The target was an EscE/YscE/SsaE family type III secretion system needle protein co-chaperone from Pseudoalteromonas.

Target sequence: MTVIDKITNQEQNTLLQNHLEQLKSGFNNDLNNGLAPQQYKETQAWIKAIDAAIKIIKSPKLQVLNP

Starting nanobody, numbered sequentially along the chain: QVQLVESGGGLVQAGGSLRLSCAASGFTISRAIVWWYRQAPGKEREWVAAIMSPRSAIWYADSVKGRFTISRDNAKNTVYLQMNSLKPEDTAVYYCNVIVVTASGGDDNYWGQGTQVTVSA

This is the structural model for those sequences.
């Protein structure tokens, strides 16, 4: 693996993070515009899942494979 | 209990096709963020494709766009990766990874054991 290959992988992870941030922004908009209580809880759960995904993308060591 | 079972890997000649499956049990696949990752020997693990049901979101790494297609079959609780026009550079162990969405937060992260894909010239 060359230095150029590492930079390309980081660029792809950044693009994916940007996609996830856009989705999260849309969910936060939904929360701010009013949702029924169950829809509100569901939307918050998806936001937390997106945050977890962003953490994994930013930290390869957090992507430890379990047996 | 949560389990992920990958299948569909194998040896194929360049230009060929394979379809990988990630069969889930213990949770509903439509209530998860599902990823395909791959890792070749001596290389960093890289994401390949992702799918989640809200907003029908699907993403691909640039290296596989137009060749790979991710899809979900909710009735079979399974996610697929259709890999066409395979190249030797696609040789890797392919893993599915899920982040399960729960009411208490989406912190539960699960990996399959991986399936080997080998593309010969």
């Amino acid at each position: 693996m060359t230095v150029i290959d590492k930079i390309t992988n980081q660029e792809q992870n950044t693009l994916l993070q940007n996609h996830l941030e856009q989705l999260k922004s849309g969910f936060n908009n939904d929360l701010n515009n009013g949702l029924a209580p169950q829809q509100y809880k569901e939307t918050q759960a998806w936001i937390k899942a997106i945050d977890a995904a962003i953490k994994i993308i930013k930290s390869p060591k957090l992507q430890v494979l379990n047996p | 209990q949560v389990q992920l079972v990958e299948s569909g890997g194998g040896l194929v000649q360049a230009g060929g096709s394979l379809r990988l499956s990630c069969a889930a049990s213990g949770f509903t696949i439509s209530r998860a963020i599902v990823w395909w990752y791959r890792q070749a020997p001596g290389k960093e693990r890289e994401w390949v494709a992702a799918i989640m049901s809200p907003r029908s979101a699907i993403w691909y790494a640039d290296s596989v766009k137009g060749r790979f297609t991710i899809s979900r079959d909710n009735a079979k609780n399974t996610v697929y990766l259709q890999m066409n026009s395979l190249k030797p550079e696609d040789t890797a162990v392919y893993y599915c990874n899920v982040i399960v969405v729960t009411a208490s937060g989406g912190d539960d992260n699960y990996w399959g054991q991986g399936t080997q894909v080998t593309v010969s010239a």

All structures and binding effects described here were computed predictions, plausible but never measured.

The first candidate combined R31->I in the nanobody's CDR1 with I99->L in CDR3, and was predicted to bind far more weakly than the starting template. R31 had formed a salt bridge with target E42, and I99 had rested against target A49, A52, A53 and I56. The mutant could not be placed reliably, leaving the cause unclear.

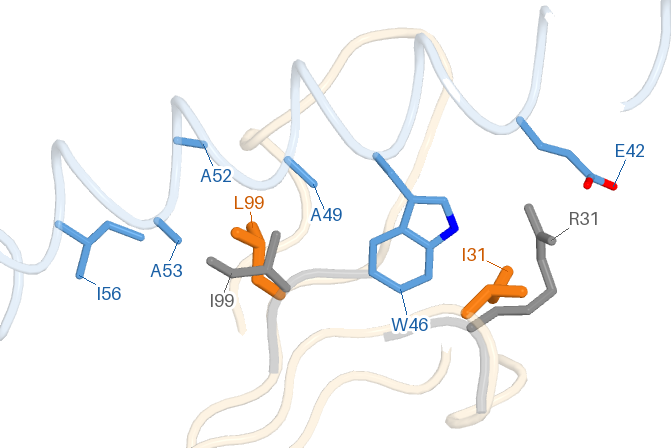
R31->I and I99->L near target E42, W46, A53 and I56, with old side chains gray, new ones orange and target residues blue. Here and below, any dashes link polar atoms that lie close in one sampled model; some don't hold up in repeat predictions, and the text doesn't count them.

R31->I alone was a poorer predicted binder. Isoleucine only grazed target W46 and could not pair with target E42, so the lost salt bridge was the likely cost.

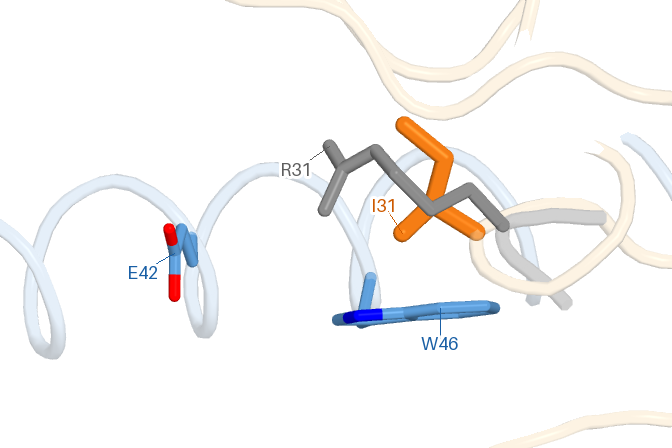
R31->I near target E42 and W46.

Combining S56->G in CDR2 with I99->L and T102->G in CDR3 left predicted binding about the same. Leucine kept isoleucine's contacts, nanobody position 56 stayed off the target, and the glycine at 102 gave up only a faint touch on target A45. The template was unchanged.

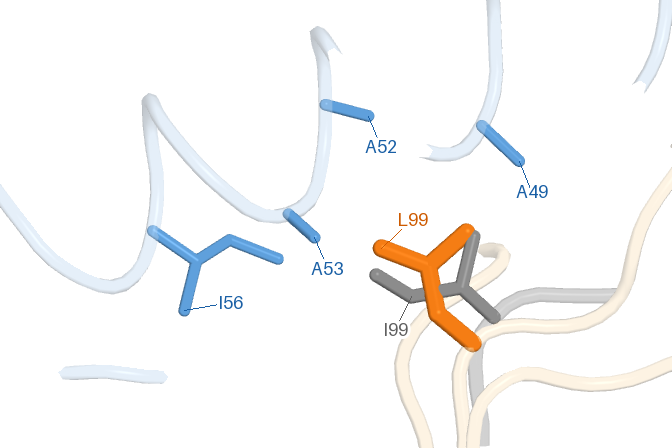
I99->L against target A49, A52, A53 and I56.

P54->R in CDR2 with D107->Q in CDR3 outperformed the template in silico. Arginine retained proline's contacts with target F27 and W46 and added a hydrogen bond to target T43, while Q107 only brushed target K48 and A52. A long side chain that could lie along aromatic rings and end in a hydrogen-bond donor plausibly suited this spot, although the two effects were not separated. This became the template.

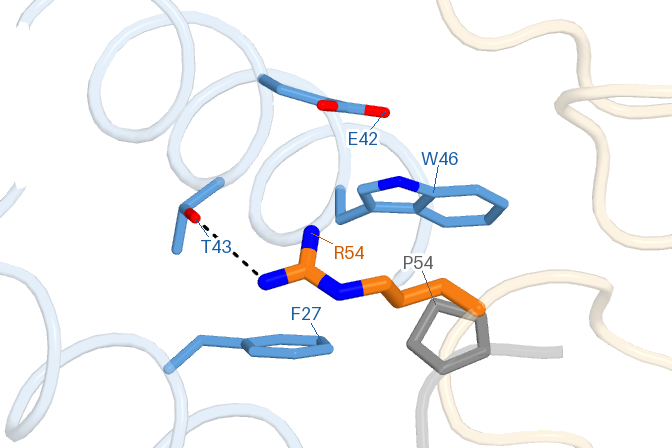
P54->R among target F27, E42, T43 and W46.

The calculation strongly disfavored R31->N and I33->Q in CDR1 together with R54->S, and gave no dependable pose. These mutations removed the arginines that reached target E42 and T43, and put a polar amide where I33 had met target W46, A49 and I50. Any of them could have been responsible.

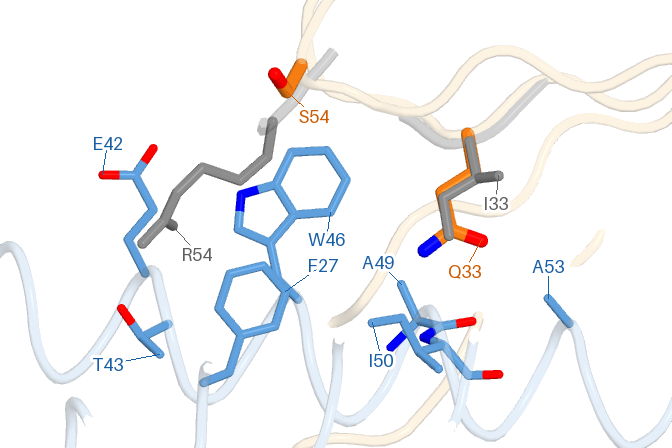
I33->Q and R54->S, overlaid on the earlier pose, near target F27, T43, W46 and I50.

I99->L by itself was predicted to bind more tightly. Leucine stayed against target A49, A52 and A53 but drew away from I56. In the framework, nanobody E44 gained contact with target M1 and a hydrogen bond to N9, and nanobody W47 bonded to the target Q12 backbone, while I33 and W35 lost some packing. A small reseating of the nanobody may have helped, though the earlier combinations had shown no such benefit. L99 joined the template.

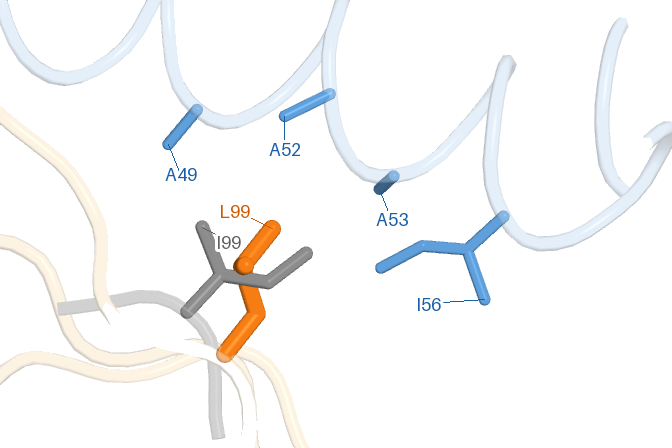
I99->L beside target A49, A52, A53 and I56.

A32->S and W35->L in CDR1, with V101->L in CDR3, made a better predicted binder. L35 met target I57 where tryptophan had touched A53 and I56, L101 kept valine's contacts with target A45 and W46, and S32 remained marginal. Nanobody I33 also recovered target A49, and W111 recovered target I56. The leucines may have fitted this nonpolar helical surface better, but no mutation was isolated. All three entered the template.

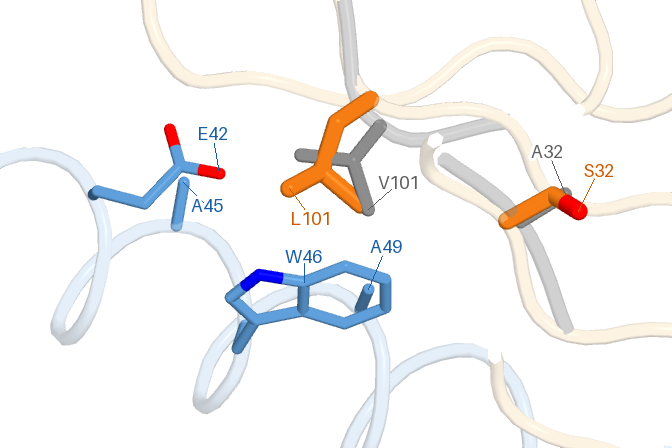
V101->L and A32->S near target E42, A45, W46 and A49.

With T102->G and S104->G in CDR3, predicted binding was weaker. Neither position held the target before or after, so the contacts offered no explanation. The added glycines may have made the loop too flexible.

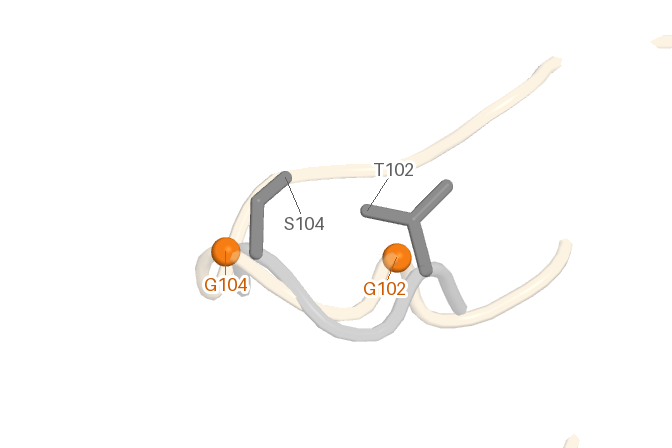
T102->G and S104->G, with no target residue close enough to draw.

A103->T made no appreciable difference to the prediction and was not kept. Both side chains at this CDR3 position stayed clear of the target.

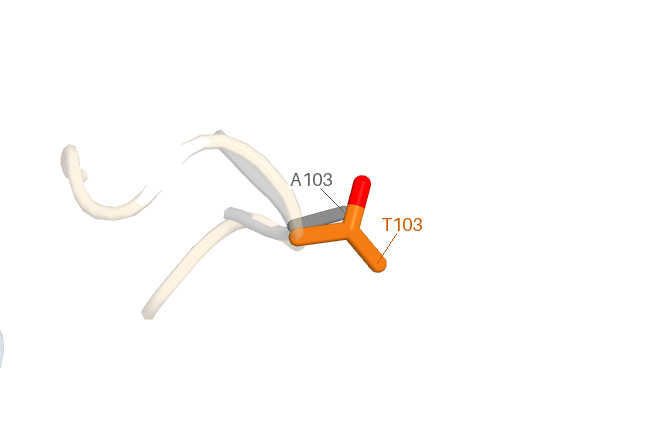
A103->T, with no target residue close enough to draw.

A57->P in CDR2 performed about as well as the template in silico. Proline, like alanine, only skimmed target L23, and the template retained alanine.

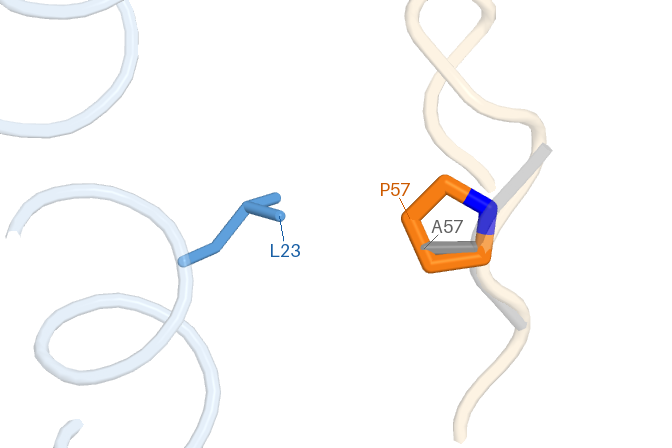
A57->P near target L23.

A candidate carrying S53->P in CDR2 with L99->F and G105->S in CDR3 was a much poorer predicted binder. Proline made firmer contact with target W46, F99 kept leucine's partners, and S105 lost a light touch on target A45 and K48. Further away, nanobody L35 left target I57, and W47 lost its hold on the target Q12 backbone and N13. The bulkier ring or the proline may have shifted the whole nanobody.

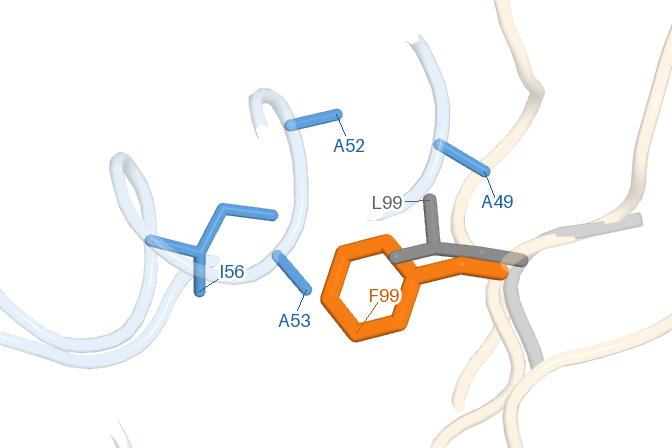
L99->F against target A49, A52, A53 and I56.

Predicted binding was also far weaker with A50->V and S53->R in CDR2 plus G105->K. Valine gained packing against target L16, but R53 scarcely reached target W46 and K105 made no lasting contact. Nanobody L35, R45 and Q107 lost target I57, L62 and A49, respectively. One added contact apparently did not offset a looser fit elsewhere.

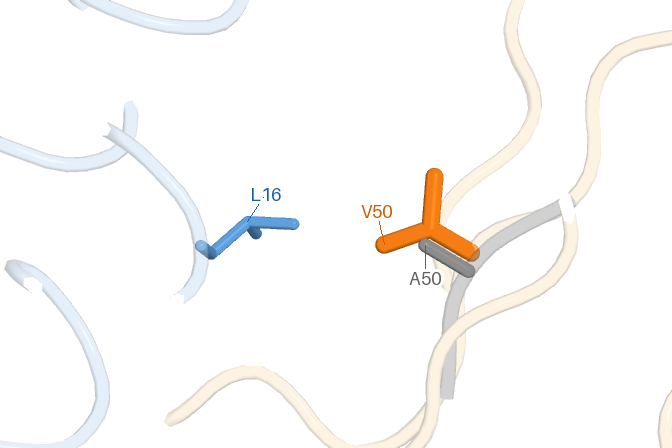
A50->V beside target L16.

S104->G alone left predicted binding essentially unchanged and was not adopted. The position remained off the target, although nanobody R45 lost contact with target L62. The earlier double glycine penalty therefore probably came from T102->G or from the pairing.

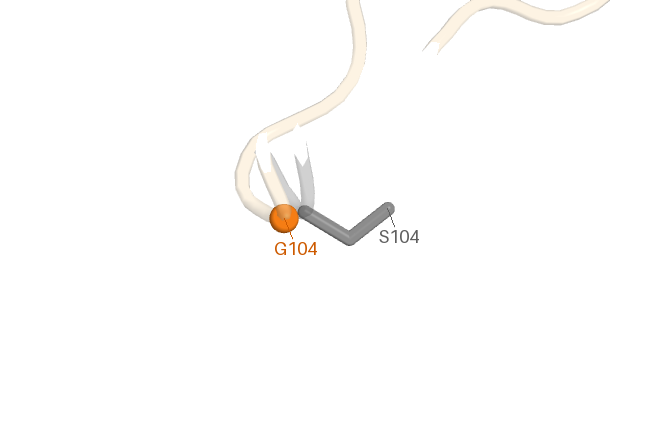
S104->G, with no target residue close enough to draw.

R54->F was strongly disfavored by the calculation. Phenylalanine still lay against target F27 and W46 but could not hydrogen bond to T43, and the framework bonds from nanobody E44 and W47 to target N9 and Q12 disappeared too. Covering the aromatics thus seemed insufficient. Since proline had also lacked the T43 bond, the ring's rigid bulk may have added to the penalty.

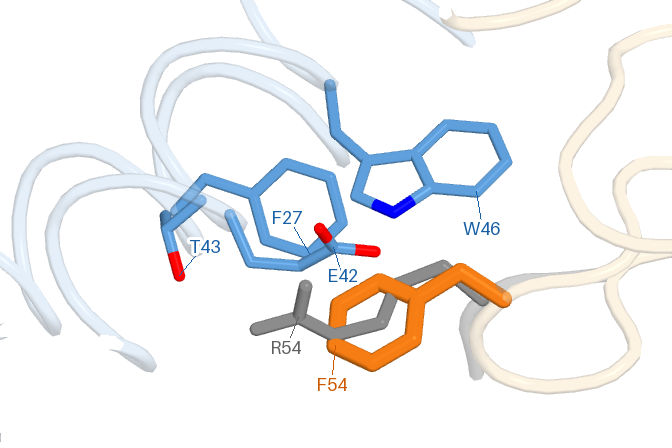
R54->F among target F27, E42, T43 and W46.

The mutations M52->V, R55->F and W59->T, in and around CDR2, underperformed badly in silico. Valine touched target L23 and W46 but lost methionine's reach to F27 and I50. F55 met target F27 and W46 but gave up the salt bridge to D30. Tryptophan had spanned target L16, H19, L20 and L23, whereas threonine reached only H19. Both the uncovered hydrophobic surface and the missing charge probably mattered.

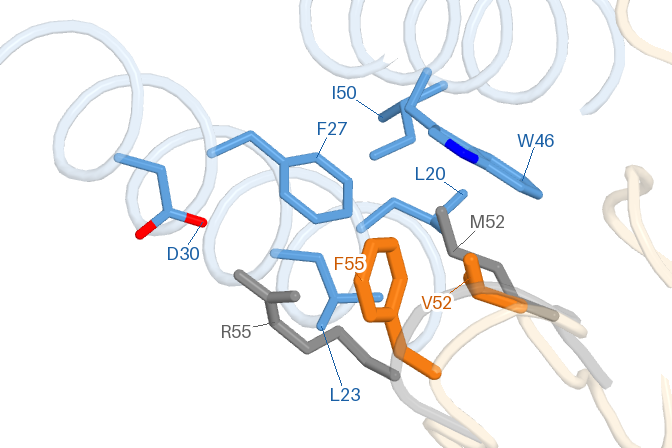
M52->V and R55->F near target L23, F27, D30, W46 and I50.

I33->E was predicted to bind much more weakly, and no convincing complex emerged. Isoleucine had sat against target W46, A49 and I50, where a carboxylate would presumably shed water without finding a charged partner. This fitted the earlier setback with the candidate containing glutamine here.

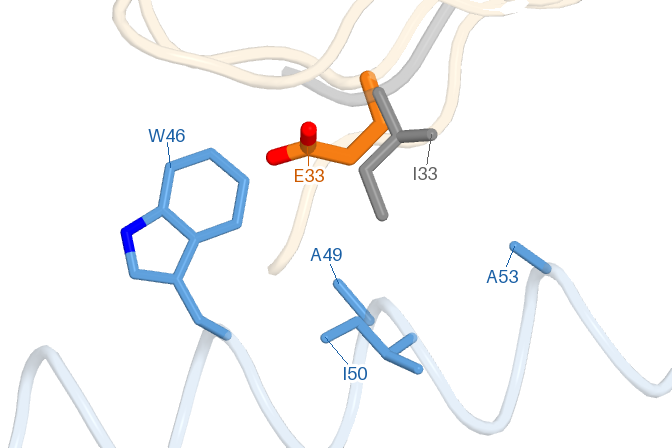
I33->E, overlaid on the earlier pose, near target W46, A49, I50 and A53.

Pairing R31->K with L35->A gave far weaker predicted binding. Lysine preserved the salt bridge to target E42 and added contact with W46. Alanine no longer reached target I57, and nanobody R45 and W47 lost hydrogen bonds to target N9 and Q12. The shortened side chain at 35 was the likelier cause, though it was not tested alone.

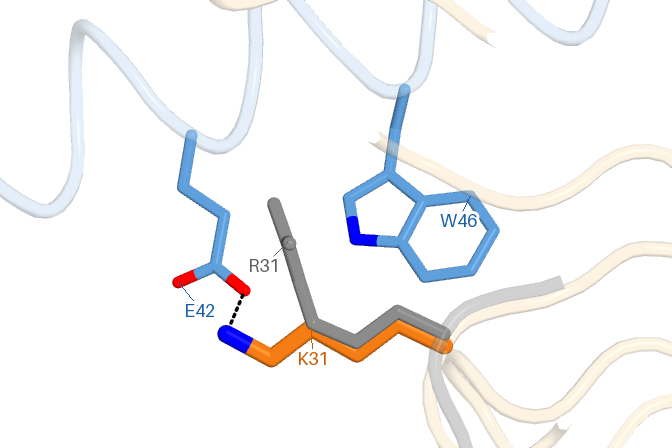
R31->K near target E42 and W46.

S32->I, L35->Y and R55->Q together were heavily disfavored, with no trustworthy pose. Glutamine could not replace the charge that had paired with target D30, and tyrosine brought a hydroxyl toward the nonpolar surface around target I57. Size alone was a doubtful explanation at 35, which had once held tryptophan, and crowding by I32 near target W46 could not be excluded.

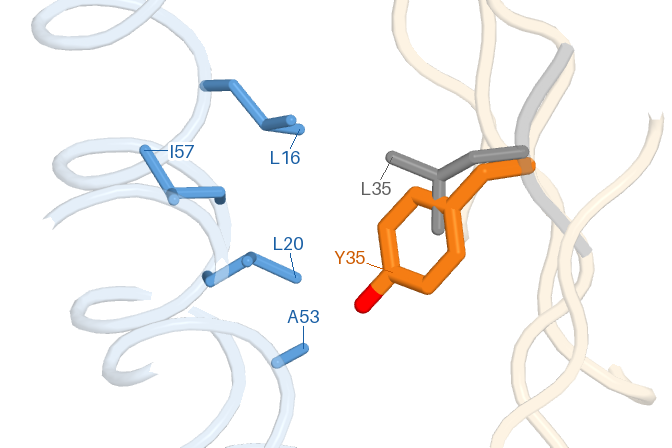
L35->Y near target L16, L20, A53 and I57.

R54->Y with L101->Q and G105->L yielded a far poorer predicted binder. Tyrosine, like phenylalanine, kept target F27 and W46 without bonding to T43. Q101 retained target A45 and W46 and added a hydrogen bond to the E42 backbone, but L105 found no stable partner and nanobody Q107 lost target A49 and A52. Given the phenylalanine result, replacing R54 probably contributed.

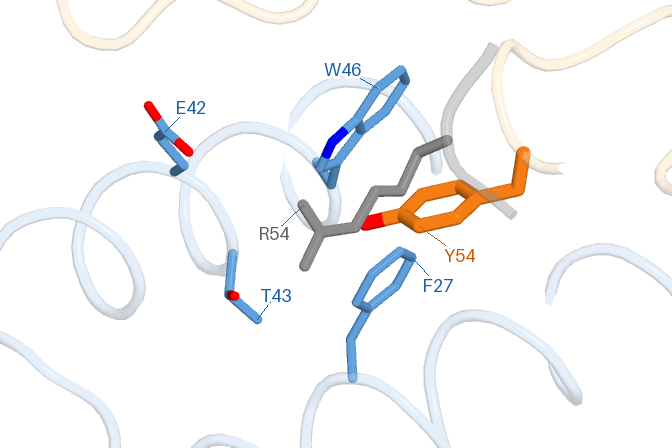
R54->Y among target F27, E42, T43 and W46.

The best design was the template carrying A32->S, W35->L, P54->R, I99->L, V101->L and D107->Q. It was predicted to bind far more tightly than the start, with a confidently modelled interface.

Final sequence: QVQLVESGGGLVQAGGSLRLSCAASGFTISRSIVLWYRQAPGKEREWVAAIMSRRSAIWYADSVKGRFTISRDNAKNTVYLQMNSLKPEDTAVYYCNVLVLTASGGQDNYWGQGTQVTVSA

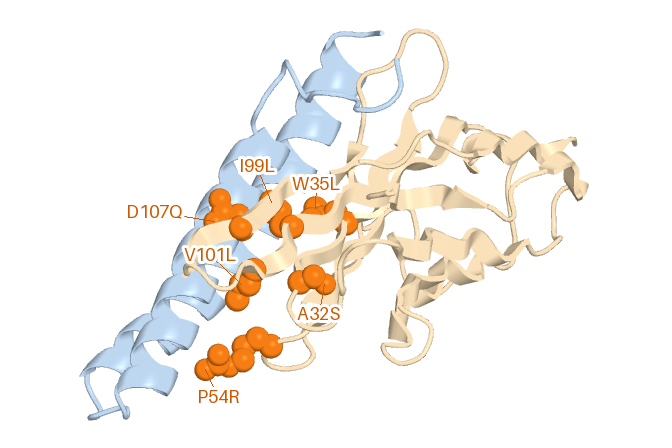
The final complex, with the target pale blue, the nanobody pale orange and side chains that differ from the start as orange spheres.

Overall, the predictions favored nonpolar side chains covering the target's helices, bordered by specific polar contacts. Nanobody I33, M52 and W59 covered the surface running from target L16 through F27 to W46 and I50. Leucines at nanobody positions 35, 99 and 101 met target I57, the A52, A53 and I56 patch, and A45 and W46, respectively. At the edges, the predictions favored a positive charge at nanobody 31 for target E42, and arginine at 54 for target F27, W46 and T43. Nanobody R55 paired with target D30, and framework residues E44, R45, W47, D62 and W111 held the target around N9, Q12, L62 and Q63.

The clearest changes to avoid, each disfavored alone, were an acid at nanobody 33, phenylalanine at 54 and loss of the charge at 31. Shrinking L35, M52 or W59, neutralizing R55, enlarging L99 and replacing S53 or G105 were disfavored only in combinations, so those warnings were less certain. Single mutations at nanobody 57, 103 and 104, which hardly met the target, brought no predicted gain.